Target, a diacylglycerol kinase family protein from Sphingomonas sp. (possibly a single domain of it): MDTLPRSAALVVNTKSRRGQDAFRDACRLLREAGVELISAHPVPKPDQLVKTVCEVVRDGAPMVIIGGGDGSLSSSVDHLVGTDAVFAVLPLGT

Starting antibody Fv, numbered sequentially along each chain: VH: EVQLQESGPGLVKPGGSLSLSCAASGFTVEESYMSWVRQTPERGLEWVAYIPAYIDTPYAPSTVKGRFTVSRDNAKNTLYLQMNSLTSEDTAVYYCAAGKGPSGTVLDYWGQGTLVTVSS VL: DIQMTQSPASLSASVGDRVTITCRASENIKDRLAWYQQKPGKSPKLLVYNADTLHEGVPSRFSGSGSGTDFSLTISSLQPEDFATYYCQHGTYKTITFGSGTKLEIK

Predicted starting complex, target first:
């Protein structure tokens, strides 16, 4: 019996042109770590991050991995209190 | 303008294989959630393959799992459906479809469909 | 897997009538339900998503409602161009499931 889901949606805050490289690196690293990605979302506009996370949770993602800089990640989690989804953070900014 | 164009119709004998293609224009297949949906008058619409944006992990329902595989070629902006071990139950019109927005579970762009006939 | 039970299978109605089509999910799907219209010889068109949100360009006579397991599509004043088959649909990241369809015939 798994204590954590093996499947996850990945949502990455991609602020710049190099943000696509960071996004693809996150996808590769998670696959190499044995995570089954069910969806992956590069979000170049930080104000769309919460919306995207809410949508993947609504669509039934058992785990949501949120990548990006430190400051924007905590505000995204506050909107998710009371959901059944498991959340994880992947620092990609530095 | 978003357009999806499935390959032309196919006729296959039972036990055979067929590969469908779906050329996309007006958007990037890599950045979209893509599905194949088939239809008969008796069964209506049935989802048969799904591939998420950016990653190559295909999904299929148990009715066709192991026989149908979706893939994409990002350089050609084209979606594919490989169908193996076909039976007469697989005769249908096959649509490719693109998912709406970040959720990807709502299909707002559809091709015109292509008929696949499995008959001896 | 989630089953979507749609009723009625077919119905006939007159221009101007209010028509309601129903869809029932085998388990709680919250608001994760969409409605599609398909005219003969054409591809499906998205009408409603998230149970009650009209897709852009859809006439306001269409409305969706419901949550949990019981959902409805209502056409408040039926028009001749509304002759079609209507499908409900639920989806997750792993599966997409359609209802069996409702054929609407206009007298």
């Amino acid at each position: 019996m798994d204590t954590l889901p093996r499947s996850a949606a990945l949502v990455v805050n991609t602020k710049s042109r190099r943000g696509q490289d960071a996004f693809r690196d996150a996808c590769r690293l998670l696959r190499e770590a044995g995570v089954e990605l069910i969806s992956a979302h590069p979000v170049p506009k930080p104000d769309q991050l919460v919306k995207t996370v809410c949508e993947v949770v609504r669509d039934g993602a058992p785990m949501v991995i949120i990548g990006g800089g430190d400051g924007s990640l905590s505000s995204s989690v506050d909107h998710l209190v009371g959901t059944d989804a498991v959340f994880a953070v992947l620092p990609l900014g530095t | 303008e978003v357009q999806l164009q499935e390959s032309g119709p196919g006729l296959v004998k039972p036990g055979g294989s067929l590969s469908l293609s779906c050329a996309a224009s007006g958007f990037t297949v890599e950045e979209s959630y893509m599905s194949w949906v088939r239809q008969t008058p008796e069964r209506g619409l049935e989802w048969v393959a799904y591939i998420p944006a950016y990653i190559d992990t295909p999904y299929a329902p148990s009715t066709v799992k192991g026989r149908f595989t979706v893939s994409r070629d990002n350089a050609k902006n084209t979606l594919y459906l490989q169908m193996n071990s076909l039976t007469s139950e697989d005769t249908a019109v096959y649509y490719c479809a693109a998912g709406k927005g970040p959720s990807g579970t709502v299909l707002d762009y559809w091709g015109q469909g292509t008929l696949v006939t499995v008959s001896s | 897997d989630i089953q979507m039970t749609q009723s009625p299978a077919s119905l006939s109605a007159s221009v101007g009538d209010r028509v309601t089509i129903t869809c029932r999910a085998s388990e709680n799907i919250k608001d994760r339900l969409a409605w599609y219209q398909q005219k003969p010889g054409k591809s499906p068109k998205l009408l409603v998503y998230n149970a009650d949100t009209l897709h852009e360009g859809v006439p306001s006579r269409f409305s969706g409602s419901g949550s949990g397991t019981d959902f409805s599509l209502t056409i408040s004043s039926l028009q001749p161009e509304d002759f079609a088959t209507y499908y409900c649909q639920h989806g997750t990241y792993k599966t997409i499931t359609f209802g069996s369809g409702t054929k609407l015939e206009i007298k």

All structures and binding outcomes here are computer predictions, not measurements.

## Variant 1

Heavy-chain P52A with light-chain K94F is predicted to be harmless. In CDR-H2, the alanine gives up most of the proline's packing against target I38. In CDR-L3, phenylalanine replaces an idle lysine and settles against target I38 and P62. The loss and gain may cancel, and the starting design remains the running best.

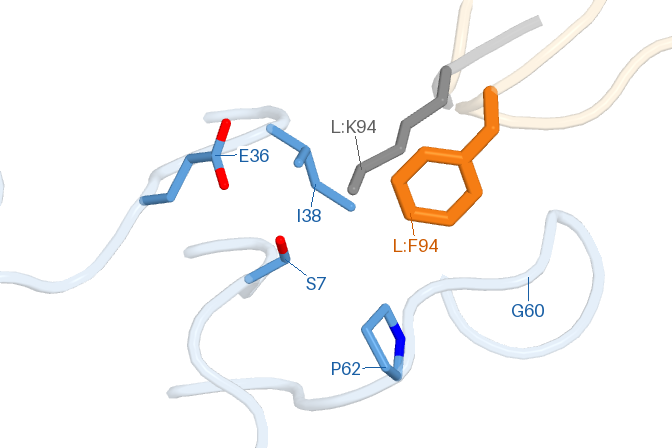
Light-chain K94F near target I38 and P62, with the old side chain gray, the new one orange and target residues blue. In every panel, a dashed line is a polar contact in that particular model; the text goes by what most predictions agree on, which may be fewer bonds.

## Variant 2

With heavy-chain Y54K and light-chain Y93A, computed binding goes down. The CDR-H2 tyrosine lay against target F23, A40 and P42, whereas lysine reaches only P42. The light-chain alanine keeps the backbone hydrogen bond to target D59 but loses A61. Stripping both rings from largely nonpolar surfaces probably explains the drop.

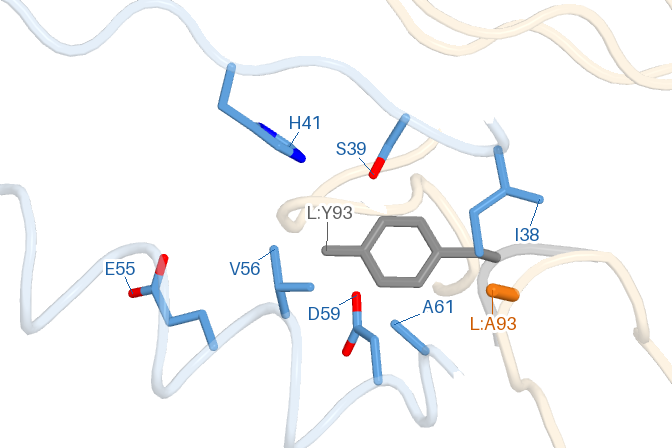
Light-chain Y93A beside target I38, D59 and A61.

## Variant 3

Heavy-chain Y33Q and Y54L leave predicted affinity about level. Glutamine abandons the CDR-H1 tyrosine's packing on target S39 and H41 and its hydrogen bond to H41, so these look dispensable. Leucine still covers target F23 and P42, suggesting that an aliphatic side chain can serve there.

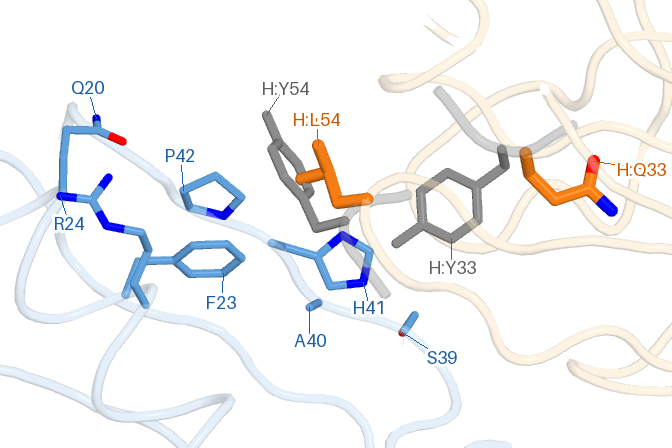
Heavy-chain Y54L and Y33Q with target F23, S39, H41 and P42.

## Variant 4

The CDR-H3 pair heavy-chain T105V and V106I is predicted to be harmless. Valine rests on target D59 as the similarly shaped threonine did, and heavy-chain position 106 makes no lasting contact either way.

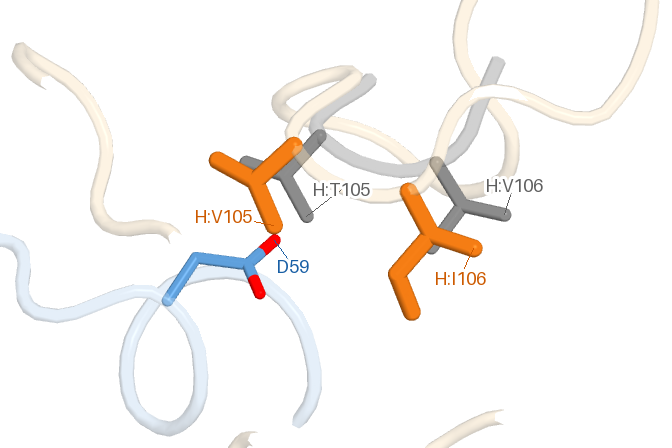
Heavy-chain T105V and V106I near target D59.

## Variant 5

Combine heavy-chain Y54F and I55A with light-chain R32D, and predicted affinity falls sharply. No reliable pose emerges, so the new contacts are unknown. Heavy-chain I55 had covered target L37, I38 and S39, while light-chain R32, in CDR-L1, hydrogen-bonded to the backbone of target R58. An aspartate there might be repelled by target D59, but the mutations cannot be judged separately.

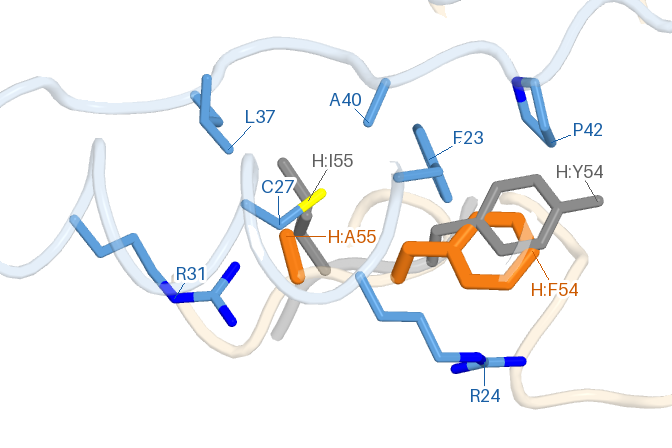
Heavy-chain Y54F and I55A with target F23, L37 and P42.

## Variant 6

Computed binding hardly moves with heavy-chain E30D and I55V plus light-chain T92S. Aspartate preserves the salt bridge to target R24, valine retains target L37 while releasing I38 and S39, and serine only grazes target D59, like the threonine before it. Each keeps its predecessor's chemical character, which may be enough.

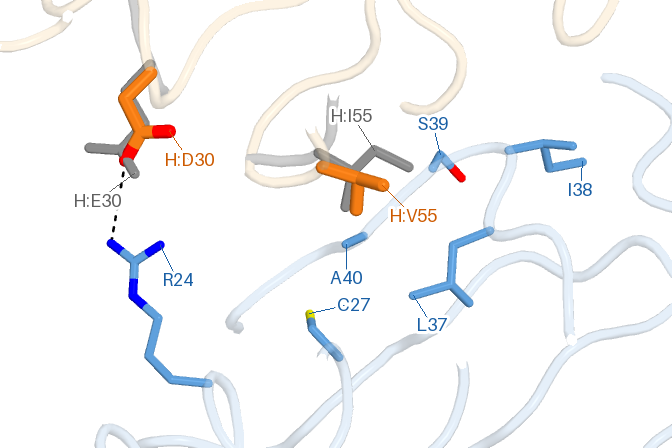
Heavy-chain I55V and E30D near target R24 and L37.

## Variant 7

Heavy-chain Y54D and S103K together with light-chain R32T are predicted to be very harmful. The complex cannot be placed with confidence. Plausibly, aspartate suits the nonpolar patch at target F23 and P42 poorly, and threonine is too short to replace arginine at target R58. The lysine's effect near target E55 and D59 is unknown.

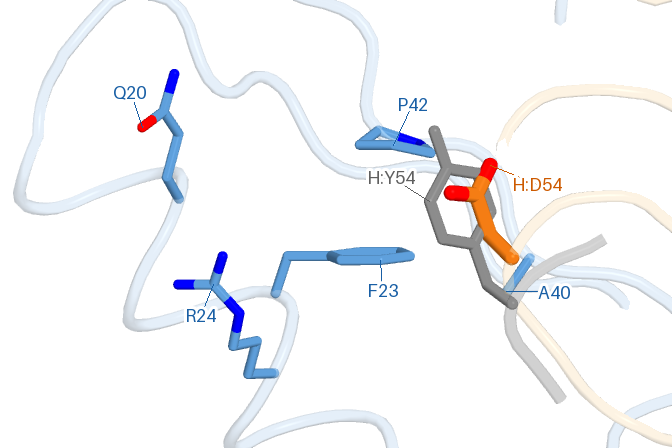
Heavy-chain Y54D with target F23, A40 and P42.

## Variant 8

Predicted affinity rises with heavy-chain Y33Q and light-chain K94F. Glutamine merely brushes target H41, while phenylalanine adds nonpolar packing on target I38 and P62. Elsewhere, target D59 gains a backbone hydrogen bond with heavy-chain S103 and a salt bridge with light-chain R32. Each mutation appeared earlier in a neutral variant, so the benefit may depend on the pairing. Both carry forward in the new running best.

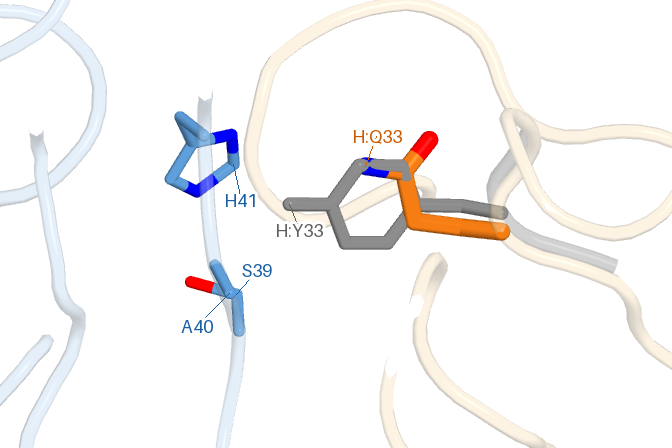
Heavy-chain Y33Q beside target S39, A40 and H41.

## Variant 9

Heavy-chain P52V and Y54G send computed binding far down. Valine holds target I38 and adds S39, but glycine leaves target F23 and P42 uncovered, and heavy-chain E30 loses its salt bridge to target R24. The missing side chain is a likely cause, though both swaps could also alter the shape of CDR-H2.

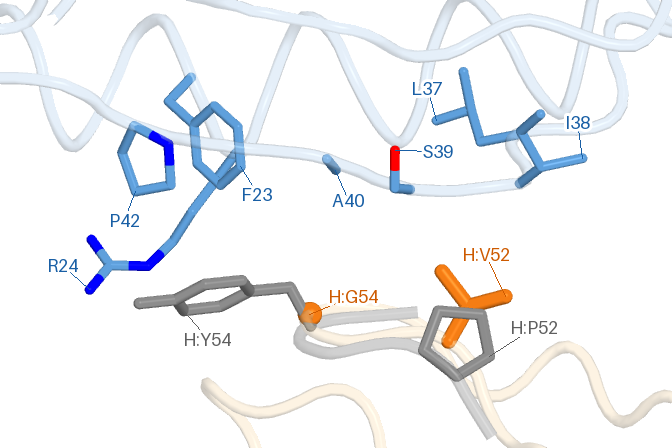
Heavy-chain P52V and Y54G with target F23, I38, S39 and P42.

## Variant 10

For heavy-chain A53L and S103H with light-chain R32K, predicted affinity falls steeply. Leucine gains packing on target A40, but histidine trades the serine's hydrogen bonds to target D59 for one to E55. Lysine stays against target R58 yet, despite its charge, lacks arginine's salt bridge to D59. Loosening the hold on D59 from both chains may be the problem.

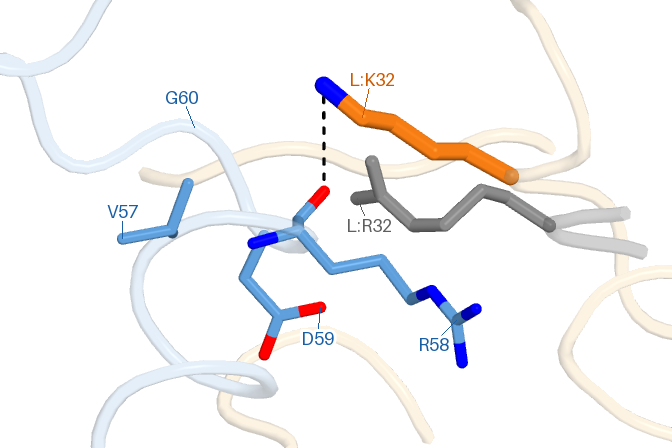
Light-chain R32K near target R58 and D59.

## Variant 11

Heavy-chain Y50E and P52L plus light-chain Y93N are predicted to be strongly harmful. The light-chain tyrosine had spanned target I38, S39, V56 and D59 through A61; asparagine offers just a hydrogen bond to the I38 backbone. Glutamate finds no partner, and leucine makes less contact with target I38 than proline did. The lost light-chain ring is a natural suspect, though it is not tested alone.

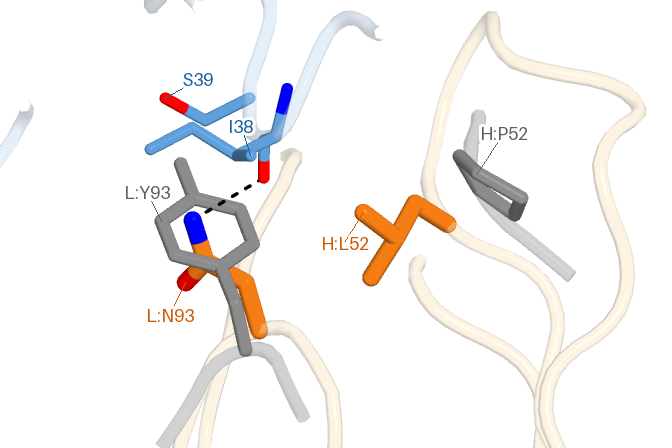
Light-chain Y93N and heavy-chain P52L near target I38 and S39, with the old binder overlaid on the new pose.

## Variant 12

Computed binding holds steady with heavy-chain P52A and I55V and light-chain T92N. Alanine again loosens contact with target I38, valine exchanges target S39 and A40 for C27 while keeping L37, and asparagine only skims target D59. A new hydrogen bond from heavy-chain Y50 to the target I38 backbone may compensate.

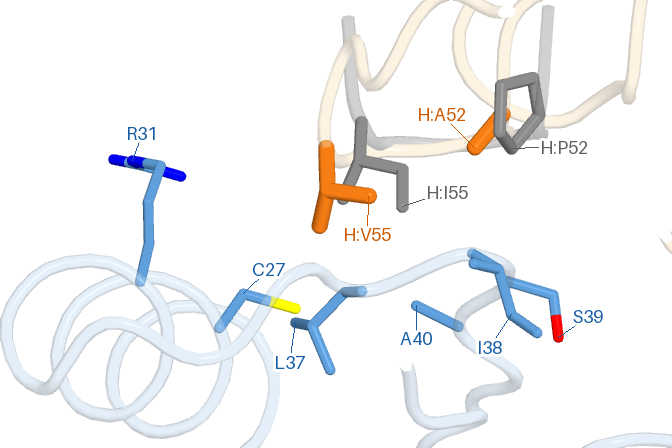
Heavy-chain I55V and P52A with target C27, L37 and I38.

## Variant 13

Heavy-chain P102I with light-chain R32Y is predicted to be harmful. Isoleucine leaves target V56 but reaches H41 and T52 and makes a backbone hydrogen bond with E55. Tyrosine packs against target R58 but cannot form arginine's salt bridge to D59, which also loses its backbone hydrogen bond with heavy-chain S103. These losses may outweigh the gains when nothing replaces them.

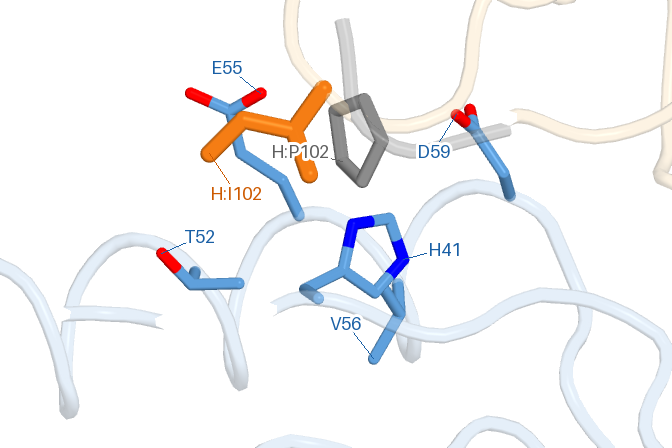
Heavy-chain P102I near target H41, T52, E55 and V56.

## Variant 14

Computed binding goes up with heavy-chain I55V, P102S and V106I. Valine sits on target C27 and L37, and isoleucine stays off the target. Serine, whose hydroxyl and backbone NH proline lacks, hydrogen-bonds to target T52 and makes a backbone hydrogen bond with E55. Target D59 loses the light-chain R32 salt bridge and some contact with heavy-chain S103, but gains hydrogen bonds with heavy-chain G104 and T105.

I55V and V106I appeared in neutral variants, which hints at P102S letting CDR-H3 fit the target helix better, although no variant isolates it. All three carry forward in the new running best.

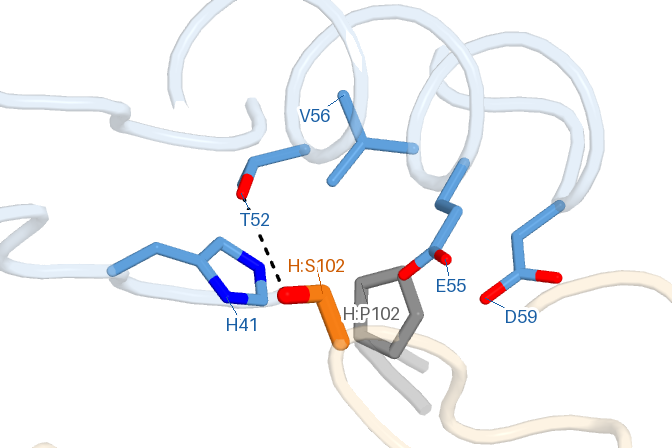
Heavy-chain P102S near target T52, E55 and D59.

## Variant 15

Heavy-chain P58T and K100L are predicted to be harmless. Neither position engages the target before or after. Heavy-chain S102 loses its hydrogen bond to target T52, so that bond seems optional.

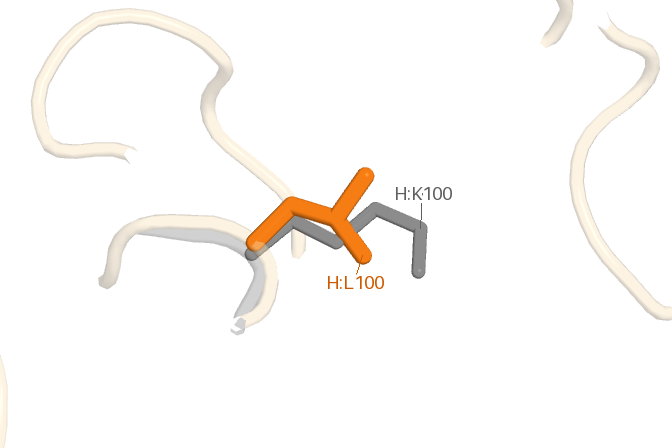
Heavy-chain K100L, with no target residue close enough to draw.

## Variant 16

Predicted affinity falls a long way with heavy-chain Y50K, P52T and T57I. Lysine loses the tyrosine's hydrogen bond to the target I38 backbone, threonine scarcely reaches I38, and isoleucine remains peripheral. Heavy-chain T105 also loses its hydrogen bond to target D59. A weaker CDR-H2 hold around target I38 may unsettle the wider interface.

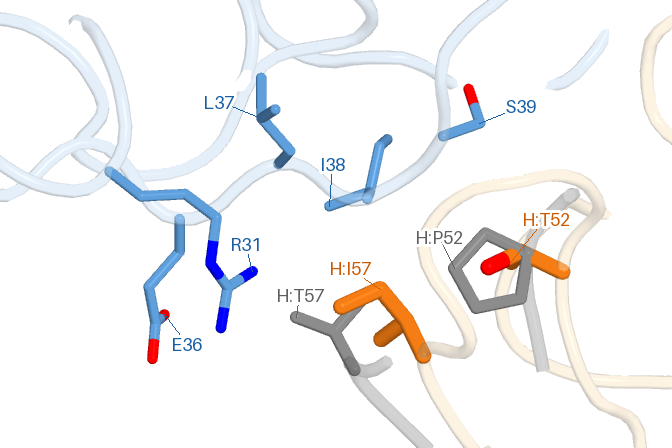
Heavy-chain P52T and T57I near target E36, L37 and I38.

## Variant 17

Heavy-chain K100L with light-chain T95S leaves computed binding essentially unchanged. Old and new side chains alike stay clear of the target, and the hydrogen bond from heavy-chain S102 to target T52 again disappears without evident cost.

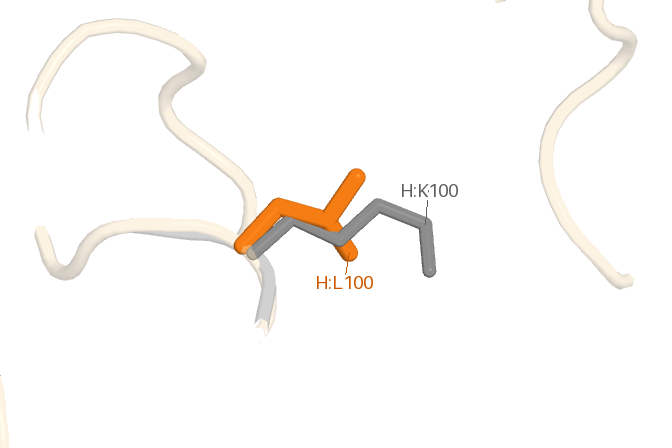
Heavy-chain K100L, too far from the target for any of its residues to appear.

## What the predictions favor

The overall best is variant 14: VH: EVQLQESGPGLVKPGGSLSLSCAASGFTVEESQMSWVRQTPERGLEWVAYIPAYVDTPYAPSTVKGRFTVSRDNAKNTLYLQMNSLTSEDTAVYYCAAGKGSSGTILDYWGQGTLVTVSS VL: DIQMTQSPASLSASVGDRVTITCRASENIKDRLAWYQQKPGKSPKLLVYNADTLHEGVPSRFSGSGSGTDFSLTISSLQPEDFATYYCQHGTYFTITFGSGTKLEIK

It carries heavy-chain Y33Q, I55V, P102S and V106I and light-chain K94F. Its predicted binding is far better than the starting design's, with moderate confidence in the modelled interface.

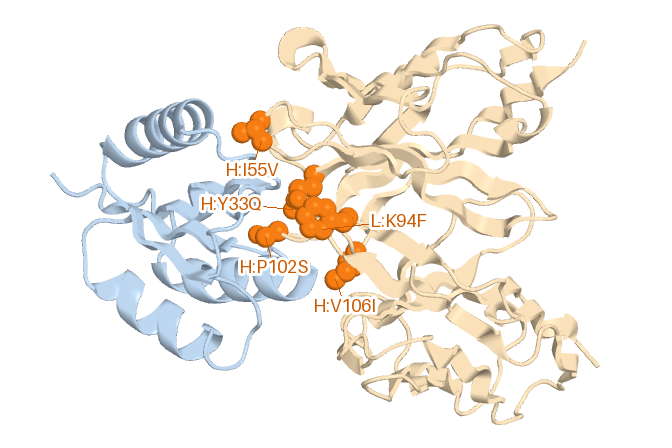
The final complex, with the target pale blue, the binder pale orange and side chains that differ from the start as orange spheres.

The predictions favor nonpolar cover around target I38, supplied by light-chain Y93 and F94 and heavy-chain P52, with heavy-chain Y50 bonding to its backbone. Target F23 and P42 suit tyrosine or leucine at heavy-chain 54, while valine at heavy-chain 55 suffices for target C27 and L37.

Along the target helix from T52 to D59, they favor small hydrogen-bonding residues: heavy-chain S102 at E55, and S103, G104 and T105 at D59. Light-chain R32 bonds to the backbone of target V57 and R58, and light-chain D31 and K30 form salt bridges with target R58 and D84, respectively.

The changes to avoid are replacing light-chain R32 or Y93, charges at heavy-chain 50 or 54, glycine at heavy-chain 54, branched side chains at heavy-chain 52 and bulky ones at heavy-chain 103. Each comes only in variants with lower predicted affinity, but always alongside other mutations, so its individual cost remains uncertain.